# Mutations in a minibinder against calmodulin

The target was calmodulin.

Target sequence: MNISEFKEAFSLFDKDGDGCITTKELGTVMRSLGQNPTEAELQDMINEVDADGNGTIDFPEFLNLMARKMKDTDSEEELKEAFRVFDKDQNGFISAAELRHVMTNLGEKLTDEEVDEMIREADVDGDGQINYEEFVKVMMAK

Starting binder sequence: PSEEAEARQTRTYTKLVLHFARRGQLEDAQFLVNDFAEYLRRARGASRHAKVVLFSLRLYVAAAMQ

Co-folded model of the target and the binder:
């Protein structure tokens, strides 16, 4: 199951195009995605996300429900290993120039200004070196 | 959105992106990264924490695509 299927399933029941589905439709949406929640599980999900009691769920809330079933299985070491591909000196840092190169070559439509802002946010000391252990810590934060 | 809601949503996007990236579903992981960016763009005054997480996830998916 992939996330485009999540979005498509959600859209099928979003009749008004307002980004919401009804809580009554939640079970049907989940079953179309290959899930089989019990009535008790559905009620717990509804109670958690429908705080204002308006009978609707938006897409961010739906993602919250899907994430509840997922375990936090990644280790700090696995995440660090991914970033090491950019750390040519193996010193725990990625240069700002290398980071710009990577982000510019993605299929994502980032402008030079967006990349500059991201580098500025990551380069706390302004020395052109980005500590990716901080990235690992923020991704593992609960 | 409140600070509490933003933090919860940030954790949700993180879990989902890592889930799909670990399974090799990198296009799905990238879709969620883009969706998270849009979520934060709509939020007025997105926190520095959420911005750093978004940046970290972007880079992580880029690394996995290498």
């Amino acid at each position: 199951m992939n996330i485009s299927e999540f979005k498509e399933a959600f859209s099928l029941f979003d009749k008004d195009g307002d980004g919401c589905i009804t809580t009554k439709e939640l079970g049907t949406v989940m079953r179309s995605l290959g899930q089989n929640p019990t009535e008790a599980e559905l009620q717990d999900m509804i109670n958690e996300v429908d705080a204002d009691g308006n009978g609707t769920i938006d897409f961010p809330e739906f993602l919250n429900l899907m994430a509840r079933k997922m375990k936090d299985t990644d280790s700090e070491e696995e995440l660090k290993e991914a970033f090491r591909v950019f750390d040519k000196d193996q010193n725990g840092f990625i240069s700002a120039a290398e980071l710009r190169h990577v982000m510019t070559n993605l299929g994502e439509k980032l402008t030079d200004e967006e990349v500059d802002e991201m580098i500025r946010e990551a380069d706390v000391d302004g020395d052109g070196q980005i500590n990716y252990e901080e990235f690992v810590k923020v991704m593992m934060a609960k | 959105p409140s600070e509490e809601a933003e933090a919860r949503q940030t954790r949700t996007y993180t879990k989902l992106v890592l889930h799909f990236a670990r399974r090799g579903q990198l296009e799905d992981a990238q879709f969620l990264v883009n969706d998270f960016a849009e979520y934060l763009r709509r939020a007025r005054g997105a926190s520095r924490h959420a911005k750093v997480v978004l940046f970290s996830l972007r880079l992580y998916v880029a690394a996995a695509m290498q």

All structures and outcomes here were computed predictions, untested by experiment.

## Trial 1: T12→S

T12→S was predicted to be neutral for binding relative to the parent, the best design so far. In the binder's first helix, T12 had rested against target L63, N64 and A67 and hydrogen-bonded to N64. Serine kept only its interactions with N64, suggesting that the packing supplied by threonine's methyl group mattered little. The starting design remained the parent.

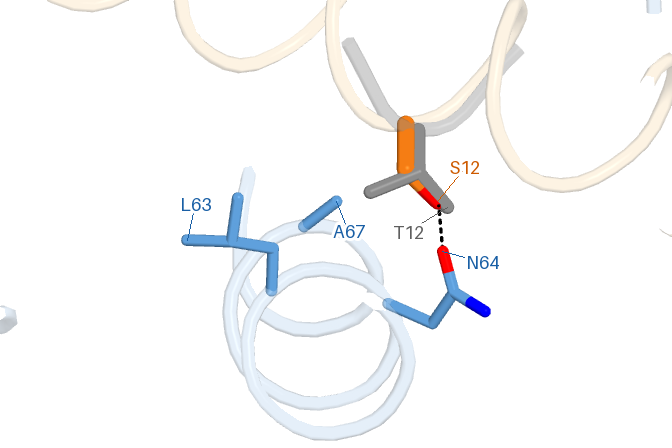
T12→S with target L63, N64 and A67, showing the old side chain in gray, the new one in orange and target residues in blue. Dashes in these pictures mark polar contacts in a single prediction; some don't hold up in repeat predictions, and the text doesn't count them.

## Trial 2: A64→K

Predicted affinity after A64→K stood above that of the parent. The alanine, in the binder's third helix, had made no steady target contact, and the lysine only grazed target A82. Elsewhere, binder F55 gained packing against target M103. These small changes did not clearly explain the improvement. A64→K was carried forward.

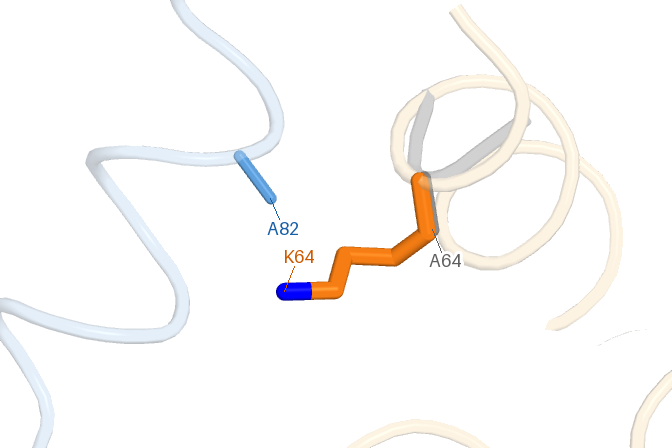
A64→K with target A82.

## Trial 3: K15→E + F55→R + A62→K

The K15→E + F55→R + A62→K variant's engagement with the target likely faded. Binder F55, in helix 3, had sat among hydrophobic target residues L99, M103, M118 and F135. Arginine kept M118 but turned toward target L110 and formed salt bridges with E114 and E117. Binder K62 paired with target E108, while position 15 traded a hydrogen bond to target A67's backbone for contact with M140. The pose also shifted, further obscuring each mutation's role. None was kept.

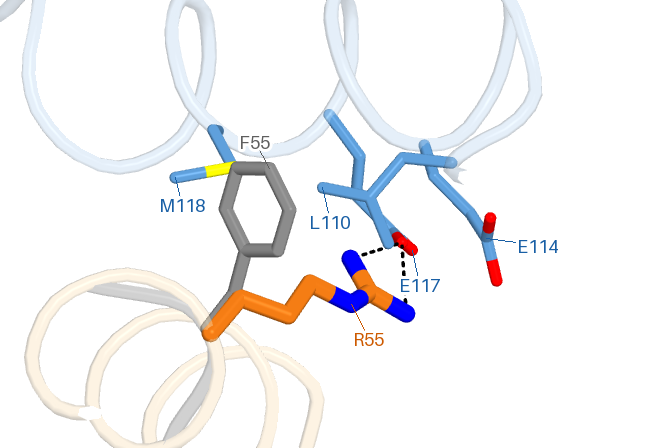
F55→R with target L110, E114, E117 and M118, the old binder laid onto the new pose.

## Trial 4: R11→E + K51→R + S56→G

The R11→E + K51→R + S56→G mutant showed enhanced binding in the prediction. In helix 3, K51 had hardly reached target E117, whereas arginine formed salt bridges with both E117 and E121. Glycine at 56 loosened serine's contact with target F135 and M139, and binder V52 now packed against both. In helix 1, E11 gave up contact with target K142 and lay near the like-charged D72. The new salt bridges offered a plausible explanation, though no mutation was isolated. All three were carried forward.

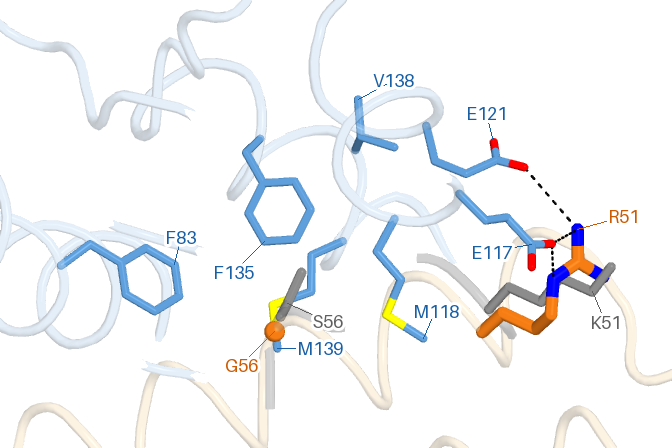
S56→G and K51→R with target residues including E117, E121, F135 and M139.

## Trial 5: Y13→R + L32→P + F55→Y

With Y13→R + L32→P + F55→Y, affinity was expected to decrease sharply. The binder could not be placed reliably, so its new contacts were unknown. In the parent, Y13 had touched target L63, L32 had touched target I3, and F55 had occupied its hydrophobic pocket. Proline may have disrupted helix 2, and the other mutations brought polar groups to nonpolar contacts. The set was discarded.

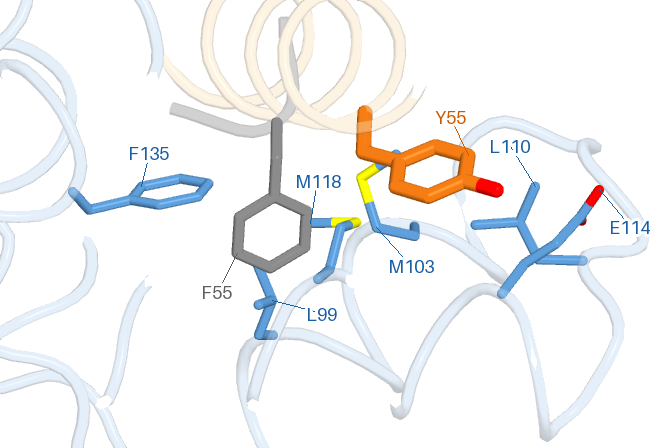
F55→Y with target residues including L99, M103, M118 and F135.

## Trial 6: R51→H + L59→I + A63→W

R51→H + L59→I + A63→W, all in helix 3, was predicted to be highly detrimental relative to the parent. The shorter, largely neutral histidine lost the salt bridges to target E117 and E121. Isoleucine at 59 held target F83 and L99 but no longer reached F86 or M103. Tryptophan at 63 met the same target A82 and F86 as alanine had, adding bulk without new partners. Lost charge pairing and poorer fit may both have contributed, and the parent stayed.

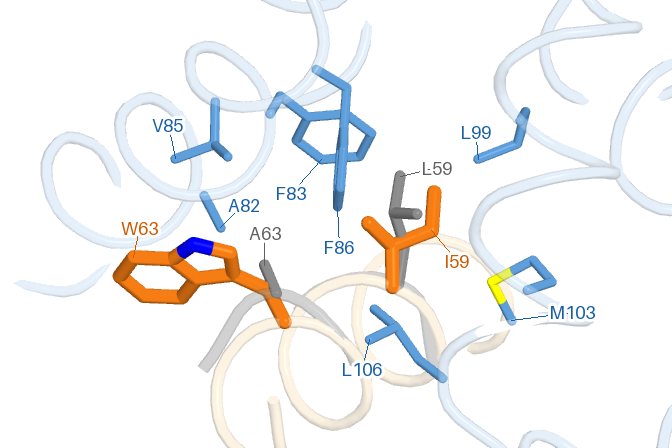
L59→I and A63→W with target residues including A82, F83, F86, L99 and M103.

## Trial 7: T12→H + H49→D + R51→K

Computed affinity after T12→H + H49→D + R51→K stood below the parent's. Histidine at 12 kept the hydrogen bond to target N64 and lost L63 and A67, as serine had done harmlessly, but this time binder Q9 and Y13 also changed partners. In helix 3, D49 gained a salt bridge to target K142, while the return to lysine at 51 removed those to E117 and E121. That loss fitted a preference for arginine without proving it. Nothing was retained.

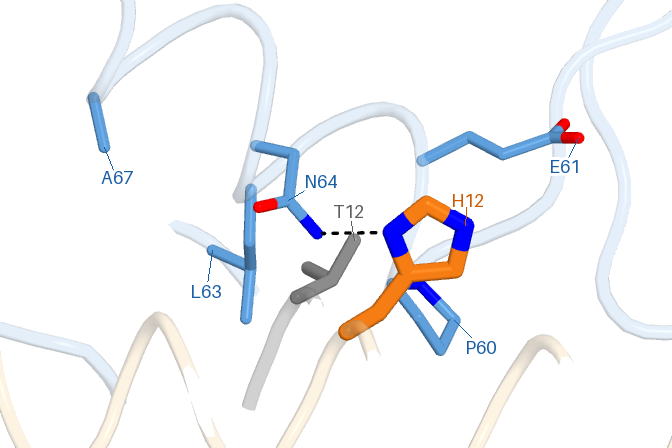
T12→H with target P60, E61, L63, N64 and A67.

## Trial 8: Q9→E + H49→R + A62→K

The Q9→E + H49→R + A62→K variant's modelled hold on the target weakened. In helix 1, Q9 had hydrogen-bonded to target N64 and the backbone of P60. Glutamate, which lacks the amide donor, kept only packing against P60. Binder R49 gained hydrogen bonds to the target backbone at M139 and A141, and K62 touched target L106 much as alanine had. The bonds lost at position 9 were a plausible cost, and the parent was unchanged.

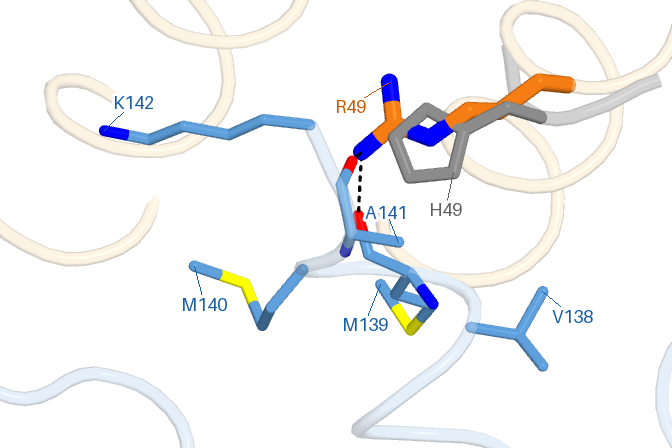
H49→R with target residues V138 through K142.

## Trial 9: K15→R + N34→D + F55→R

In the K15→R + N34→D + F55→R mutant, predicted binding was preserved. Binder R15 kept lysine's salt bridge to target D72, and position 34 in helix 2 lost only a faint contact with target E108. Arginine at 55 left target L99, M103 and F135, but retained M118 and paired with E117. Binder L18 and L59 gained packing, which may have helped offset that exchange. Phenylalanine was thus replaceable in this combination, but without benefit, and the parent stayed.

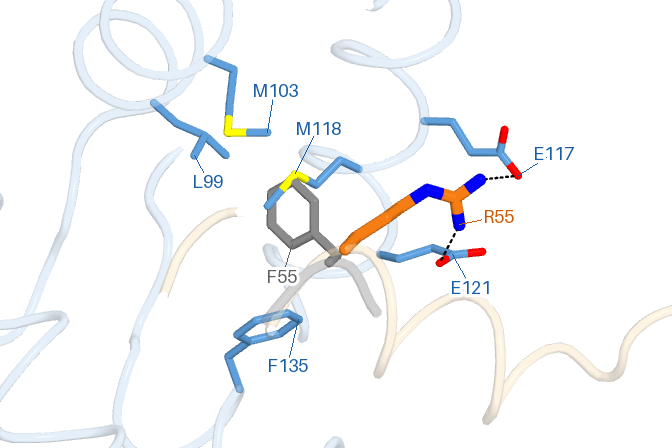
F55→R with target residues including L99, M103, E117, M118 and F135.

## Trial 10: T12→S + K15→V + R22→K

With T12→S + K15→V + R22→K, affinity was expected to increase. Along helix 1, V15 exchanged a salt bridge to target D72 for packing against A67 and K71. Binder K22 took over D72 and also paired with D74, whereas arginine had paired with target E78. S12 kept its hydrogen bond to target N64.

Binder E11 also gained a salt bridge to target K71, and L18 settled against target S75 and L79, although contacts with target N2 and I3 were lost. Since T12→S alone had been neutral on an earlier parent, the gain probably involved position 15, position 22 or both. All three mutations were carried forward.

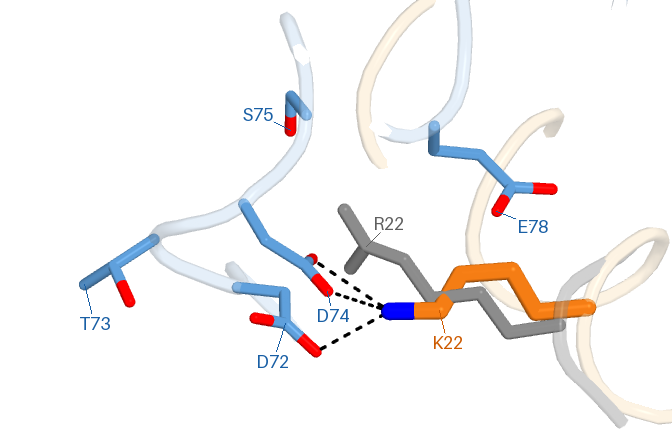
R22→K with target D72, T73, D74, S75 and E78.

## Trial 11: Y13→I + L59→W + A63→M

Y13→I + L59→W + A63→M was predicted to be detrimental relative to the parent. Tryptophan at 59 reached target I94, I130 and F135 but gave up F86 and V102. Methionine at 63 added target F83, while I13 largely withdrew from target L63. Binder Q9 lost its hydrogen bond to target N64. The larger residues may have disturbed the seating of helix 3, though the helix 1 losses could also have mattered. The set was dropped.

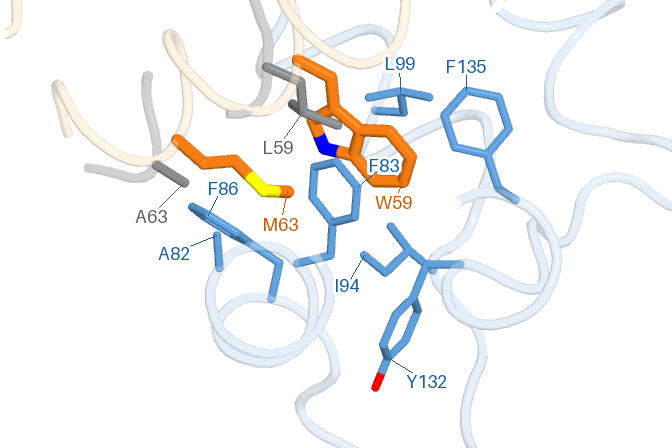
L59→W and A63→M with target residues including A82, F83, F86, I94 and F135.

## Trial 12: K64→Y

Modelled affinity after K64→Y fell below the parent's. By this stage, binder K64 had acquired a salt bridge to target E78. Tyrosine only brushed E78 and A82, and binder L16, L59 and Y60 each lost some packing. Lysine had now outperformed both alanine and tyrosine, suggesting that a positive charge suited this acidic neighborhood. K64 was retained.

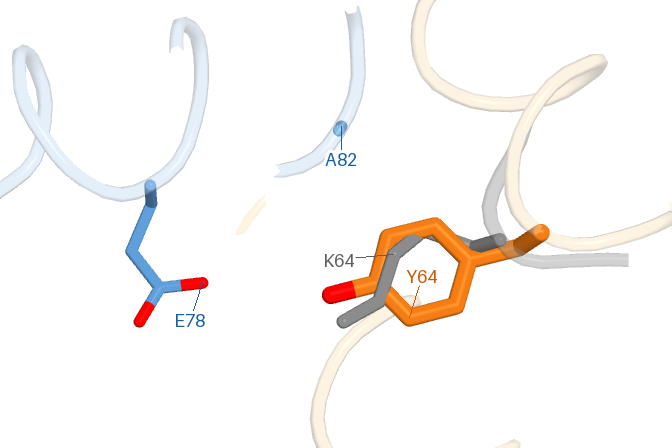
K64→Y with target E78 and A82.

## Trial 13: H19→S + K22→R + F31→V

The H19→S + K22→R + F31→V variant's engagement faded in the prediction. In helix 1, the small serine scarcely reached target M70, against which H19 had rested. Arginine at 22 returned to pairing with target E78, abandoning D72 and D74. In helix 2, V31 gained contact with target I3, apparently too little to compensate. Either helix 1 change could have been responsible, and the parent stayed.

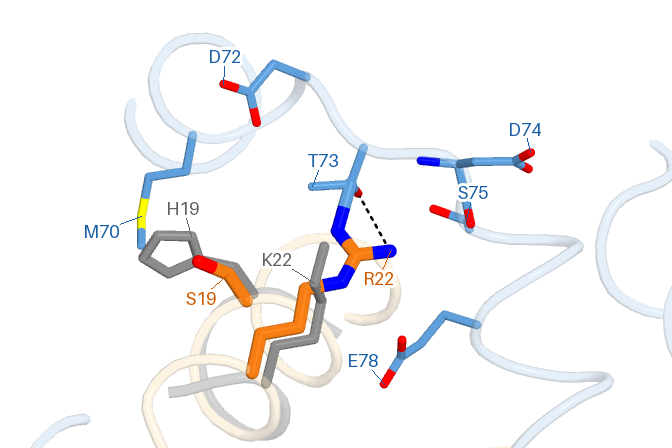
K22→R and H19→S with target residues including M70, D72, D74 and E78.

## Trial 14: V15→R + H19→Y + F55→R

The V15→R + H19→Y + F55→R mutant had diminished predicted binding. Binder R15 kept target A67 but lost K71, and binder E11's salt bridge to K71 also disappeared. Y19 maintained contact with target M70. Arginine at 55 again left target L99, M103 and F135, pairing with E114 and E117. None of the three combinations containing F55→R had improved on its parent, though its own effect was unresolved. These mutations were not kept.

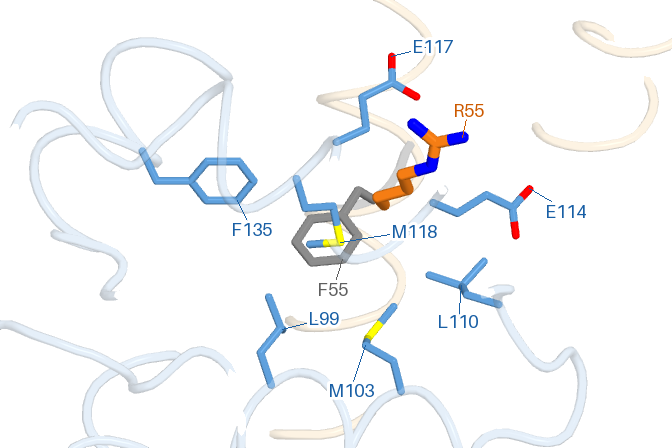
F55→R with target residues including L99, M103, E114, E117 and F135.

## Trial 15: Q9→E

With Q9→E alone, affinity was expected to decrease. Glutamine had packed against target P60 and hydrogen-bonded to N64, whereas glutamate lost the bond and only skimmed P60. The missing amide donor, perhaps with repulsion from target D58 and E61, was the likely cause. This supported the suspicion raised in trial 8, and Q9 was retained.

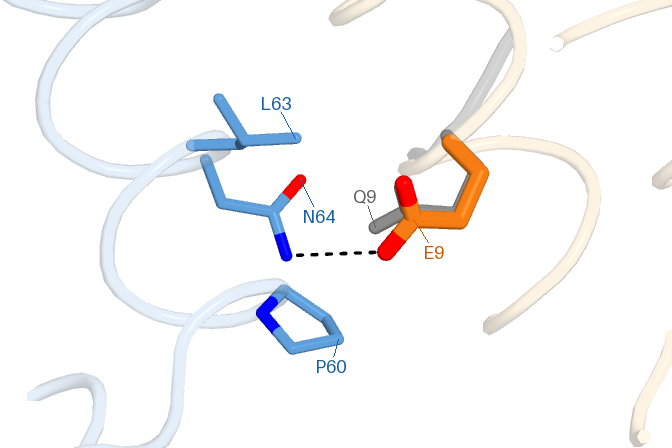
Q9→E with target P60, L63 and N64.

## Trial 16: Y60→F

Y60→F was computed to be detrimental to binding relative to the parent. In helix 3, tyrosine had hydrogen-bonded to target E78 and lain against E78, L79, A82 and F83. Phenylalanine kept only L79 and A82. The two differ by just a hydroxyl, so that group probably both supplied the bond and positioned the ring. Y60 stayed.

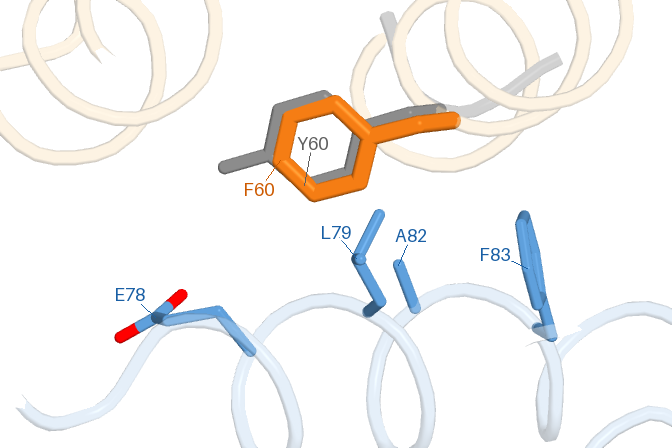
Y60→F with target E78, L79, A82 and F83.

## Trial 17: H19→F + V52→I + F55→L

Predicted affinity after H19→F + V52→I + F55→L stood below the parent's. Binder F19 still touched target M70, but nearby L16 lost target M66 and M70. Isoleucine at 52 exchanged target E121 for V138 and M139 while keeping F135. Leucine at 55 remained in the pocket but fell short of target L99. Less complete packing by either helix could have explained the result, and the set was discarded.

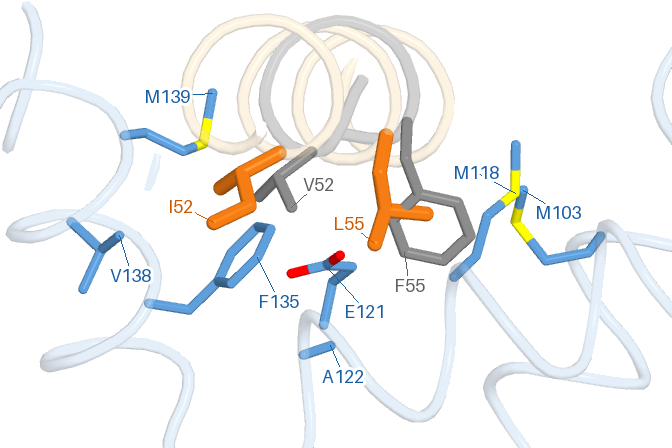
F55→L and V52→I with target residues including M103, M118, F135, V138 and M139.

## Trial 18: Q25→V + D35→W + H49→W

The Q25→V + D35→W + H49→W variant's predicted engagement remained steady. Binder V25, in a loop, stayed at the margin of the interface, while W35 in helix 2 gained packing against target F59. W49 kept histidine's hydrogen bonds to the target backbone at V138 and M139 but lost A141 and K142. Binder R23 replaced K22 as the partner of target D72. Gains and losses appeared to balance, and the parent was kept.

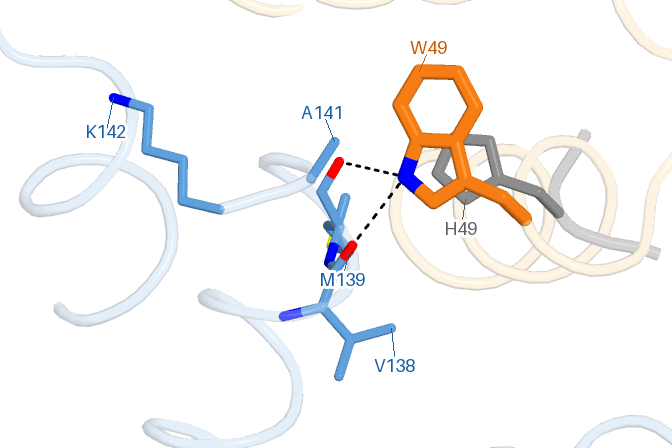
H49→W with target V138, M139, A141 and K142.

## The final design

The best design came from trial 10 and carried R11→E + T12→S + K15→V + R22→K + K51→R + S56→G + A64→K. It was predicted to bind far better than the starting design, with a confidently modelled interface.

Final binder sequence: PSEEAEARQTESYTVLVLHFAKRGQLEDAQFLVNDFAEYLRRARGASRHARVVLFGLRLYVAAKMQ

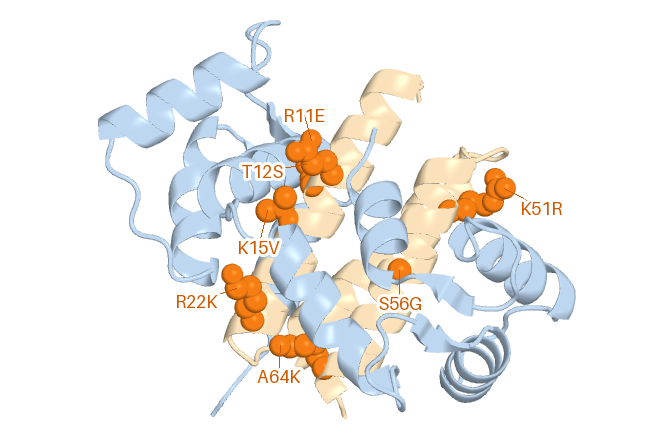
The final complex, with the target in pale blue, the binder in pale orange and side chains that differ from the start as orange spheres.

## What calmodulin wanted from a binder

The predictions favored a hydrophobic face on binder helix 3, with F55 against target L99, M103, M118 and F135, L59 against target F83, F86, L99 and V102, and a small A63 beside target A82 and F86. Polar partners for the target's glutamates surrounded this face. Single mutations supported binder Y60 and K64 beside target E78, while support for R51 beside target E117, and for G56, came only from combinations.

On helix 1, the predictions favored a neutral amide at 9 and serine or threonine at 12, both bonding to target N64. Binder V15, L16 and H19 covered the target surface around A67 and M70, and K22 paired with target D72 and D74.

The predictions argued most directly against glutamate at 9, phenylalanine at 60 and tyrosine at 64. Bulkier residues at 59 and 63, shorter ones at 51 and proline within helix 2 appeared only in poorer combinations, so they were suspects without individual proof. Overall, the favored designs added charge pairing around the hydrophobic face while keeping F55, L59 and A63 in place.